A nanobody against bacterial DNA polymerase subunit beta

The binder covered a helical surface of bacterial DNA polymerase subunit beta, where a row of acidic side chains ran beside a hydrophobic patch and a histidine.

Target sequence, possibly a single domain: MKATEEKLNIIKSLKALLTSHFGTNIQDVILFGSQLKGTSTKFSDFDVLIVLKDDYDWQYQDMITDVVYDMELNYDILFDKHLVSLNEMKNSLKGEEPIYKNAIKHGLYA

Starting nanobody: QVQLVESGGGLVQPRGSLRLSCAASGFTVSERTMSWYRQAPGKEREMVSTIFGRRGLTNYSDSVKGRFTISRDNAKNTVYLHMNSLKPEDTAVYYCNAFVNGENPWGQGTQVTVSS

Backbone model:
Amino acid sequence: MKATEEKLNIIKSLKALLTSHFGTNIQDVILFGSQLKGTSTKFSDFDVLIVLKDDYDWQYQDMITDVVYDMELNYDILFDKHLVSLNEMKNSLKGEEPIYKNAIKHGLYA
Amino acid sequence: QVQLVESGGGLVQPRGSLRLSCAASGFTVSERTMSWYRQAPGKEREMVSTIFGRRGLTNYSDSVKGRFTISRDNAKNTVYLHMNSLKPEDTAVYYCNAFVNGENPWGQGTQVTVSS
Repeated sequence: MKATEEKLNIIKSLKALLTSHFGTNIQDVILFGSQLKGTSTKFSDFDVLIVLKDDYDWQYQDMITDVVYDMELNYDILFDKHLVSLNEMKNSLKGEEPIYKNAIKHGLYA
Repeated sequence: QVQLVESGGGLVQPRGSLRLSCAASGFTVSERTMSWYRQAPGKEREMVSTIFGRRGLTNYSDSVKGRFTISRDNAKNTVYLHMNSLKPEDTAVYYCNAFVNGENPWGQGTQVTVSS
């Protein structure tokens, strides 16, 4: 549908922008939550999961936040971003959280 | 009316230095992520350096780390690329970029040529 296509274009733009700054370390950008399910209001955040190949530190996370902020300004939207590494997905309590498992399994991939 | 105008390129000998300037209008450089890219003939455009908007953190490609420094002068609404220890491999057209409105991401570029 046009609404779903528009959301896909937004997350594809986010992935492209992240990739331009961080390269192939950006593995996936996945839309999930209310925006995906069509239960959103116009004030709902875009829930996105950003999957990184490598583990990351505080500075790297802060740089990603700035890129996401640039997208928010351009589209006049809010992202509720979540960041996970492949290692965290496999080997940490964070990777066991239902929200991340559901996003990976059922989310809309950029 | 977002515009980015690159300048400061030229011909330089190996191990020389140059400072590139990116003058911005239509937005405030300190509020946005700003980047330098370069494209050599027959190659894809590659990221060189980024300065991030909020804290001014910086990132560099491995090929330029330790030799190039990105900075900004908010009073002049300008971003700089300070290039030291230049090599023939640095020969390219250099572009600055900002993601503003999505429609005007690139200027015309400035040529940097390092003689071999």

The structures and binding effects are all model predictions, and experiments might show otherwise. Numbering is sequential along each chain rather than by an antibody scheme. Every mutation was in the binder, and each round built on the template, the best design up to then.

In round 1, G53R was predicted to render the binder about as sticky toward the target as before. Gly53 in CDR2 had offered only a backbone hydrogen bond to the target's Asp66. Arginine kept it, added a salt bridge there and lay against Tyr69. Hydrogen bonds from the binder's Thr33 and Thr50 disappeared, perhaps cancelling the gain. The template was unchanged.

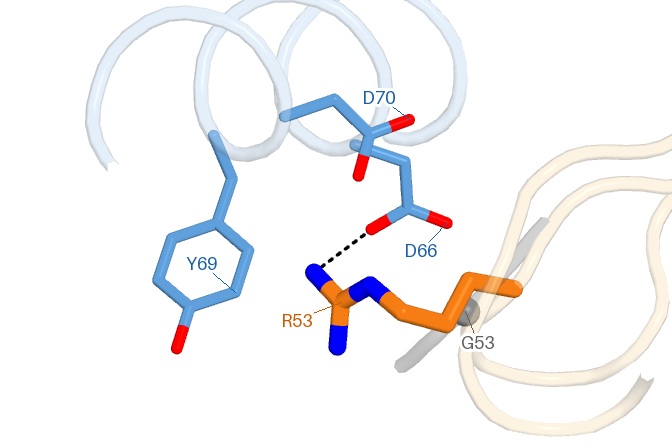
G53R beside the target's Asp66, Tyr69 and Asp70, with the old side chain gray, the new one orange and target residues blue. Dashes in these pictures mark polar contacts in a single prediction; only those that persist from model to model count as bonds in the text.

In round 2, F52P made for a far worse predicted binder. Phe52 in CDR2 had rested on the target's Phe22, Met63, Asp66 and Val67, and the variant could not be placed reliably. Proline probably left this largely hydrophobic patch uncovered and may have distorted the loop.

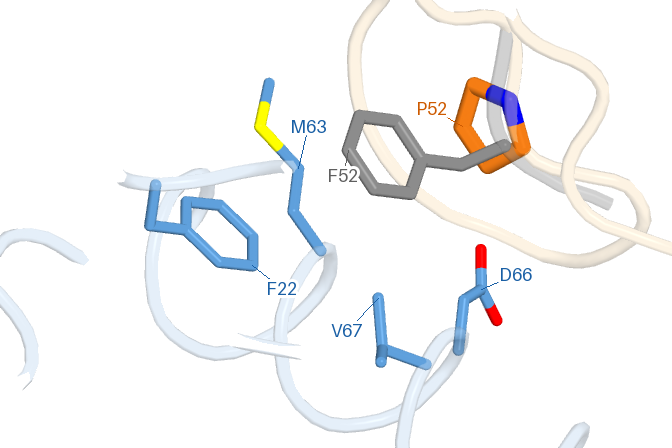
F52P laid onto the earlier design's pose, with the target's Phe22, Met63, Asp66 and Val67.

The predicted affinity of S35F, in round 3, came out behind the template's. Ser35 in CDR1 had hydrogen-bonded to the target's His21. Phenylalanine cannot make that bond and may have been too bulky, though the variant's placement was too uncertain to tell.

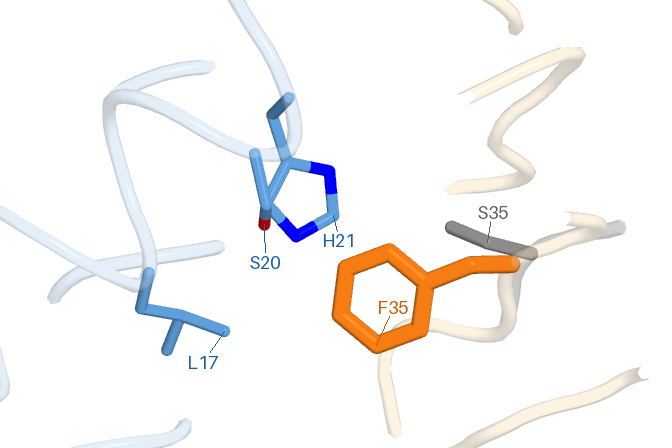
S35F near the target's Leu17, Ser20 and His21.

Round 4's R32N+L57H rendered the binder far less sticky in the model, with no dependable binding arrangement. Arg32 in CDR1 had touched the target's Leu73 and hydrogen-bonded to Asn74, while Leu57 in CDR2 had lain across Gln59, Asp62 and Met63. Shortening the first or making the second more polar could have been responsible.

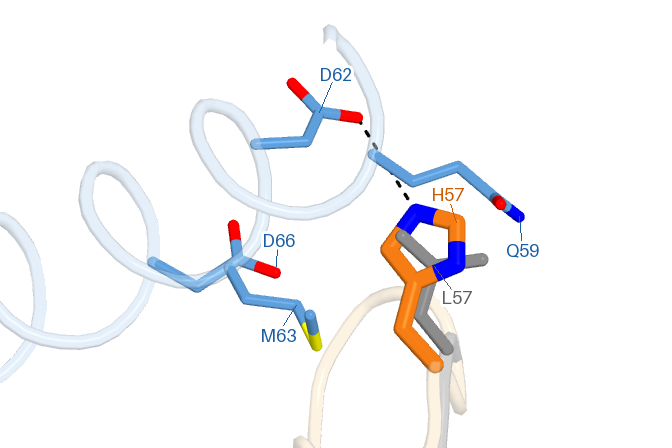
L57H with the target's Gln59, Asp62, Met63 and Asp66.

Against the target, F52I+R54V in round 5 made for a much poorer predicted binder. It removed both the ring on the hydrophobic patch and CDR2's Arg54, which had formed salt bridges with the target's Asp62 and Asp66. No reliable complex emerged, and the two effects could not be separated.

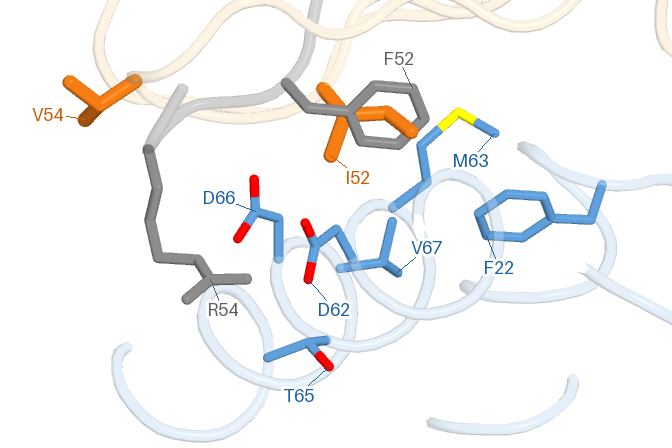
F52I+R54V with the target's Phe22, Asp62, Met63, Thr65, Asp66 and Val67.

In round 6, the computed affinity of T33I+T50S came out ahead. Thr33 in CDR1 had touched the target's His21 and hydrogen-bonded to Asp70, whereas isoleucine settled against Asp66, Val67 and Asp70. In CDR2, Ser50 kept threonine's hydrogen bond to His21 without its packing. Burying Val67 under isoleucine may have outweighed the lost hydrogen bonds, including ones from the binder's Ser35 and Tyr37, but neither mutation was tested alone. The pair became the template.

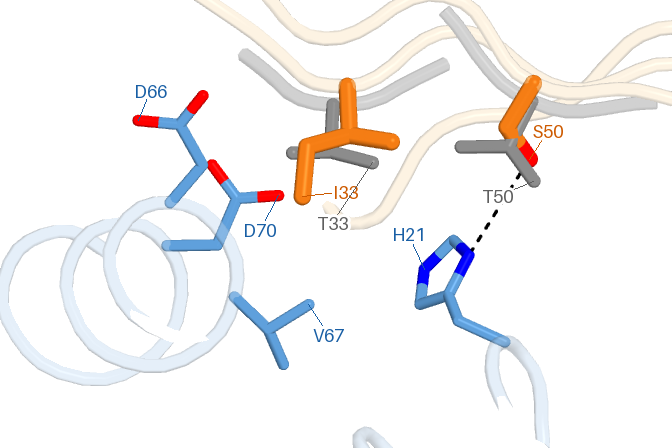
T33I+T50S with the target's His21, Asp66, Val67 and Asp70.

In round 7, R54N+T58Y left the binder less sticky by prediction. In this template Arg54 no longer held a steady contact, and asparagine only grazed the target's Asp66. Position 58, also in CDR2, merely brushed Met63 with either side chain. The binder's Met47 lost touch with His21, but the contacts offered little explanation.

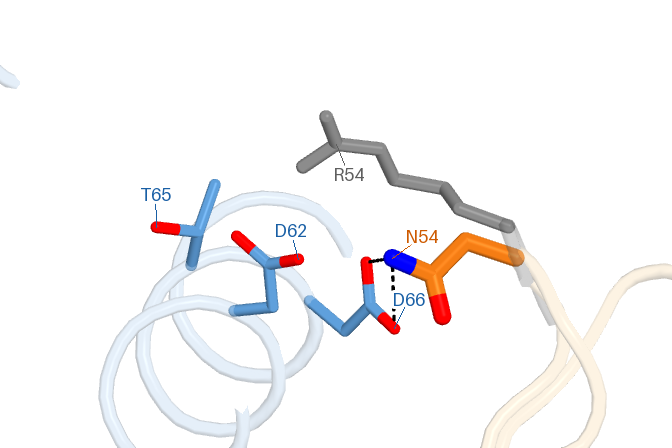
R54N near the target's Asp62, Thr65 and Asp66.

Round 8's G53R+R55G+F99Y made for a better predicted binder. Where glycine had only skimmed the target's Asp66, Arg53 formed salt bridges with Asp66 and Asp70, hydrogen-bonded to the Asp66 backbone and leaned on Tyr69. Gly55 gave up arginine's salt bridge to Asp62. In CDR3, Tyr99 kept phenylalanine's contacts with Leu17 and Asn74, traded Tyr75 for Asp70, and bonded to Asn74 through its side chain instead of its backbone. G53R alone had been neutral in the starting design, so the gain could not be assigned to it. All three were carried forward.

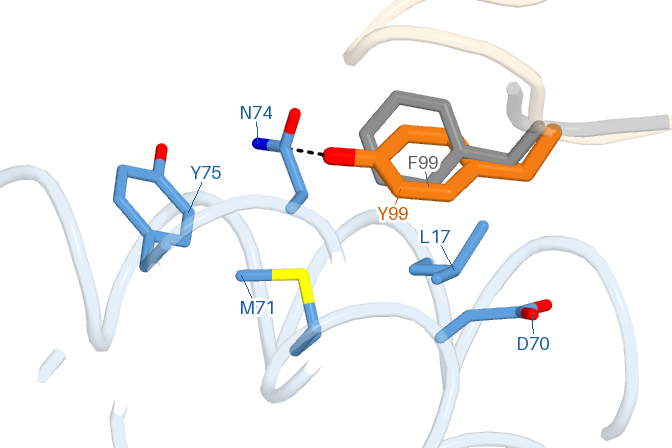
F99Y with the target's Leu17, Asp70, Met71, Asn74 and Tyr75.

Set against the new template, the predicted affinity of R32E+L57Q+Y99K in round 9 fell far behind. Position 32 had no steady contact before or after, though glutamate added negative charge near an acidic surface. Gln57 lost leucine's contact with the target's Asp62. Lys99 reached only Leu17, giving up Asp70 and Asn74. Losing that ring was a plausible cause, although any of the three could have contributed.

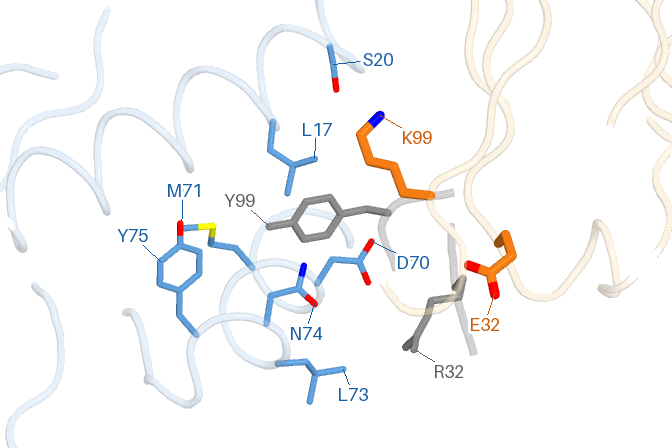
Y99K and R32E with the target's Leu17, Ser20, Asp70, Met71, Leu73, Asn74 and Tyr75.

In round 10, S50D rendered the binder stickier in the model. Aspartate kept serine's hydrogen bond to the target's His21 and also pressed against it, while the binder's Ile33 lost contact with that residue. A carboxylate is a strong acceptor for a histidine NH, which may explain its advantage. This variant became the template.

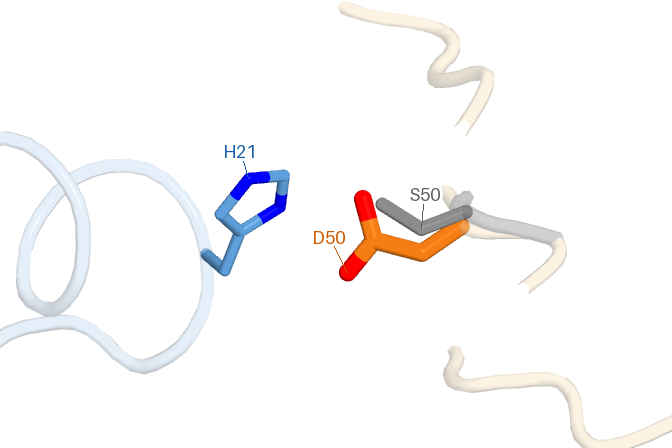
S50D with the target's His21.

G102T, in round 11, made for a worse predicted binder. Gly102 in CDR3 had made a backbone hydrogen bond to the target's Asn74. Threonine simply rested against that residue, and the bond from the binder's Tyr99 vanished too. The added side chain probably disturbed the close approach both bonds needed.

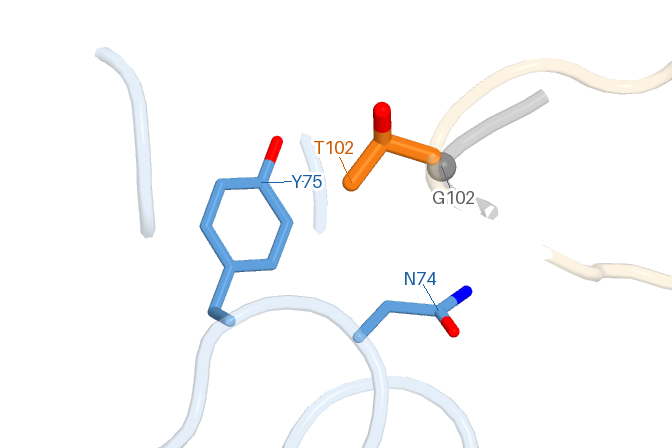
G102T near the target's Asn74 and Tyr75.

In round 12, the modelled affinity of F52Y+Y99W came out far behind. Tyr52 still met the target's Met63 and Asp66 but lost Phe22. Trp99 extended its reach to Met71 and Tyr75 yet dropped the hydrogen bond to Asn74, and the binder's Tyr37 lost its bond to the Ser20 backbone. Either larger side chain may have spoiled the fit.

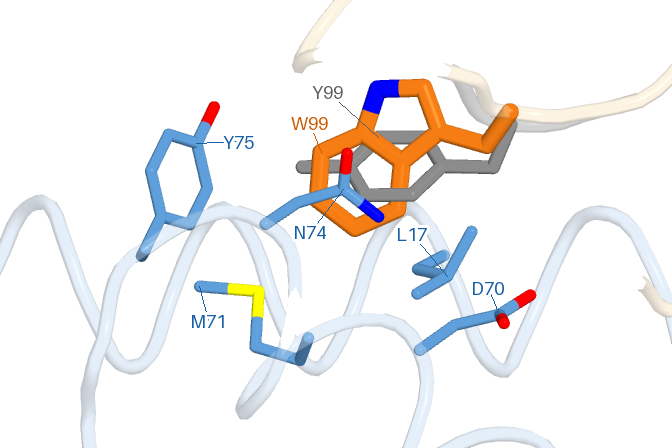
Y99W with the target's Leu17, Asp70, Met71, Asn74 and Tyr75.

Round 13's I33G+R53L was predicted to make the binder much less sticky. Glycine removed the side chain covering the target's Asp66 and Val67, and leucine could not form arginine's salt bridges with Asp66 and Asp70. The variant had no trustworthy placement, so neither loss could be singled out.

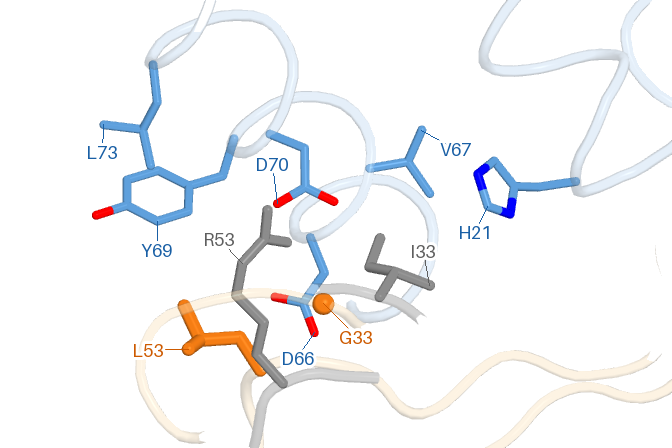
R53L and I33G with the target's His21, Asp66, Val67, Tyr69, Asp70 and Leu73.

In round 14, D50Y+R53S made for a far weaker computed binder, again without a reliable complex. A bulky ring replaced the compact partner of the target's His21, and a short, neutral serine replaced the arginine spanning Asp66 and Asp70. Crowding, lost charge pairing or both may have been the cause.

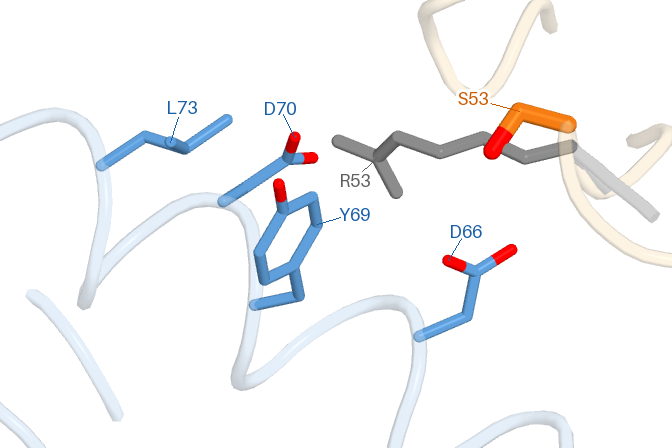
R53S laid onto the earlier design's pose, with the target's Asp66, Tyr69, Asp70 and Leu73.

The expected affinity of I33L+R53S+L57I, in round 15, trailed the template's by a wide margin, and its position on the target was uncertain. The swaps at 33 and 57 stayed hydrophobic but changed the branching against the target's Val67 and Met63. Serine again removed the salt bridges from position 53, a likely but unisolated cause.

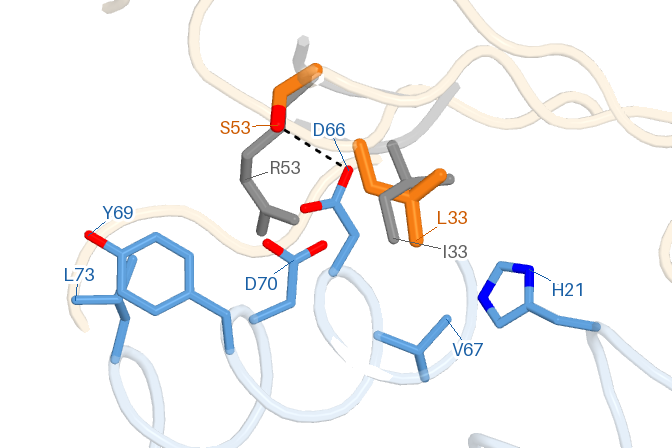
R53S and I33L with the target's His21, Asp66, Val67, Tyr69, Asp70 and Leu73.

In round 16, R53P rendered the binder far less sticky by prediction. Proline hardly reached the target's Asp66 and lost all of arginine's bonds. The binder's Arg54 picked up a salt bridge to Asp66, but Leu57, Asn59 and Tyr99 each shed a contact. This suggested that Arg53 mattered in this template, though proline's rigid backbone may have added to the damage.

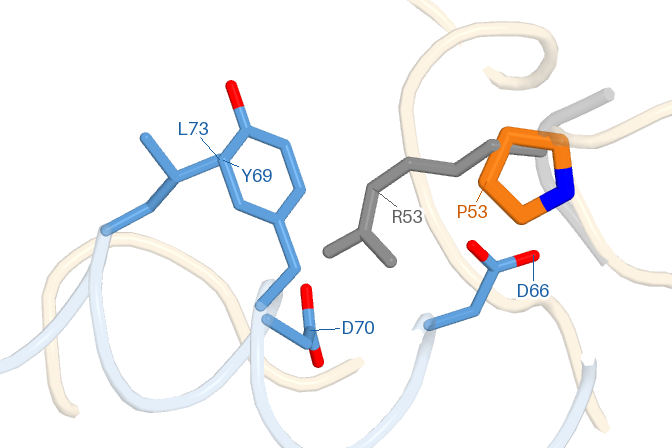
R53P with the target's Asp66, Tyr69, Asp70 and Leu73.

Y99V, in round 17, made for a far worse predicted binder. Valine only brushed the target's Leu17 and Asp70 and lost Asn74 altogether. It was probably too short to span the surface that tyrosine had covered.

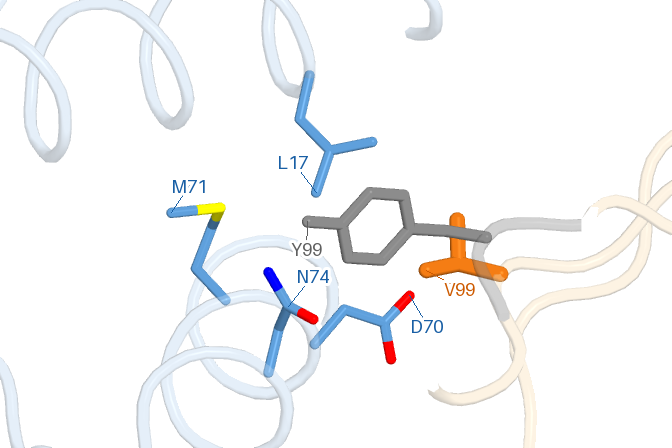
Y99V with the target's Leu17, Asp70, Met71 and Asn74.

The best design overall came from round 10 and carried T33I+T50D+G53R+R55G+F99Y. Its predicted binding was far better than the starting design's, with a confidently modelled interface.

Final nanobody: QVQLVESGGGLVQPRGSLRLSCAASGFTVSERIMSWYRQAPGKEREMVSDIFRRGGLTNYSDSVKGRFTISRDNAKNTVYLHMNSLKPEDTAVYYCNAYVNGENPWGQGTQVTVSS

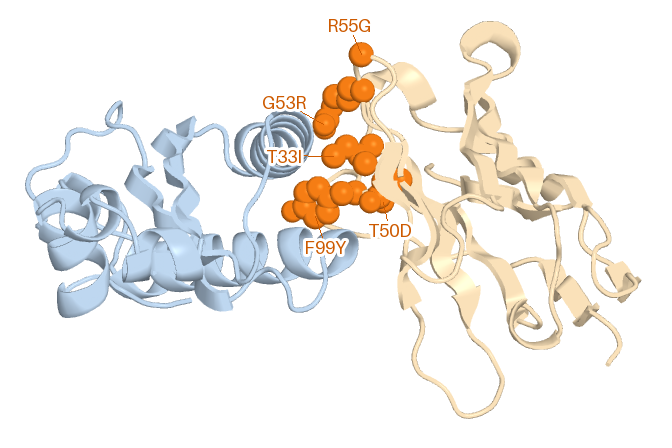
The whole final complex, with the target pale blue, the binder pale orange and side chains that differ from the start as orange spheres.

The predictions favored a hydrophobic center with well-matched polar partners around it. The binder's Ile33, Phe52 and Leu57 together covered the target's Val67, Phe22 and Met63. Position 53 did best as an arginine spanning the target's Asp66 and Asp70, though it had brought no gain alone at the start. The target's His21 suited a compact hydrogen-bonding residue at 50, with aspartate ahead of serine, while the binder's Tyr37 and Asn59 bonded to the target backbone at Ser20 and His21. In CDR3, the model favored tyrosine at 99, reaching the target's Leu17 and bonding to Asn74, with glycine at 102 supplying a backbone bond to the same asparagine.

Single mutations argued against proline at 52 or 53, phenylalanine at 35, valine at 99 and threonine at 102. Other replacements at 52, 53, 57 and 99, and tyrosine at 50, fared poorly only in combinations, so the predicted case for avoiding each is less certain.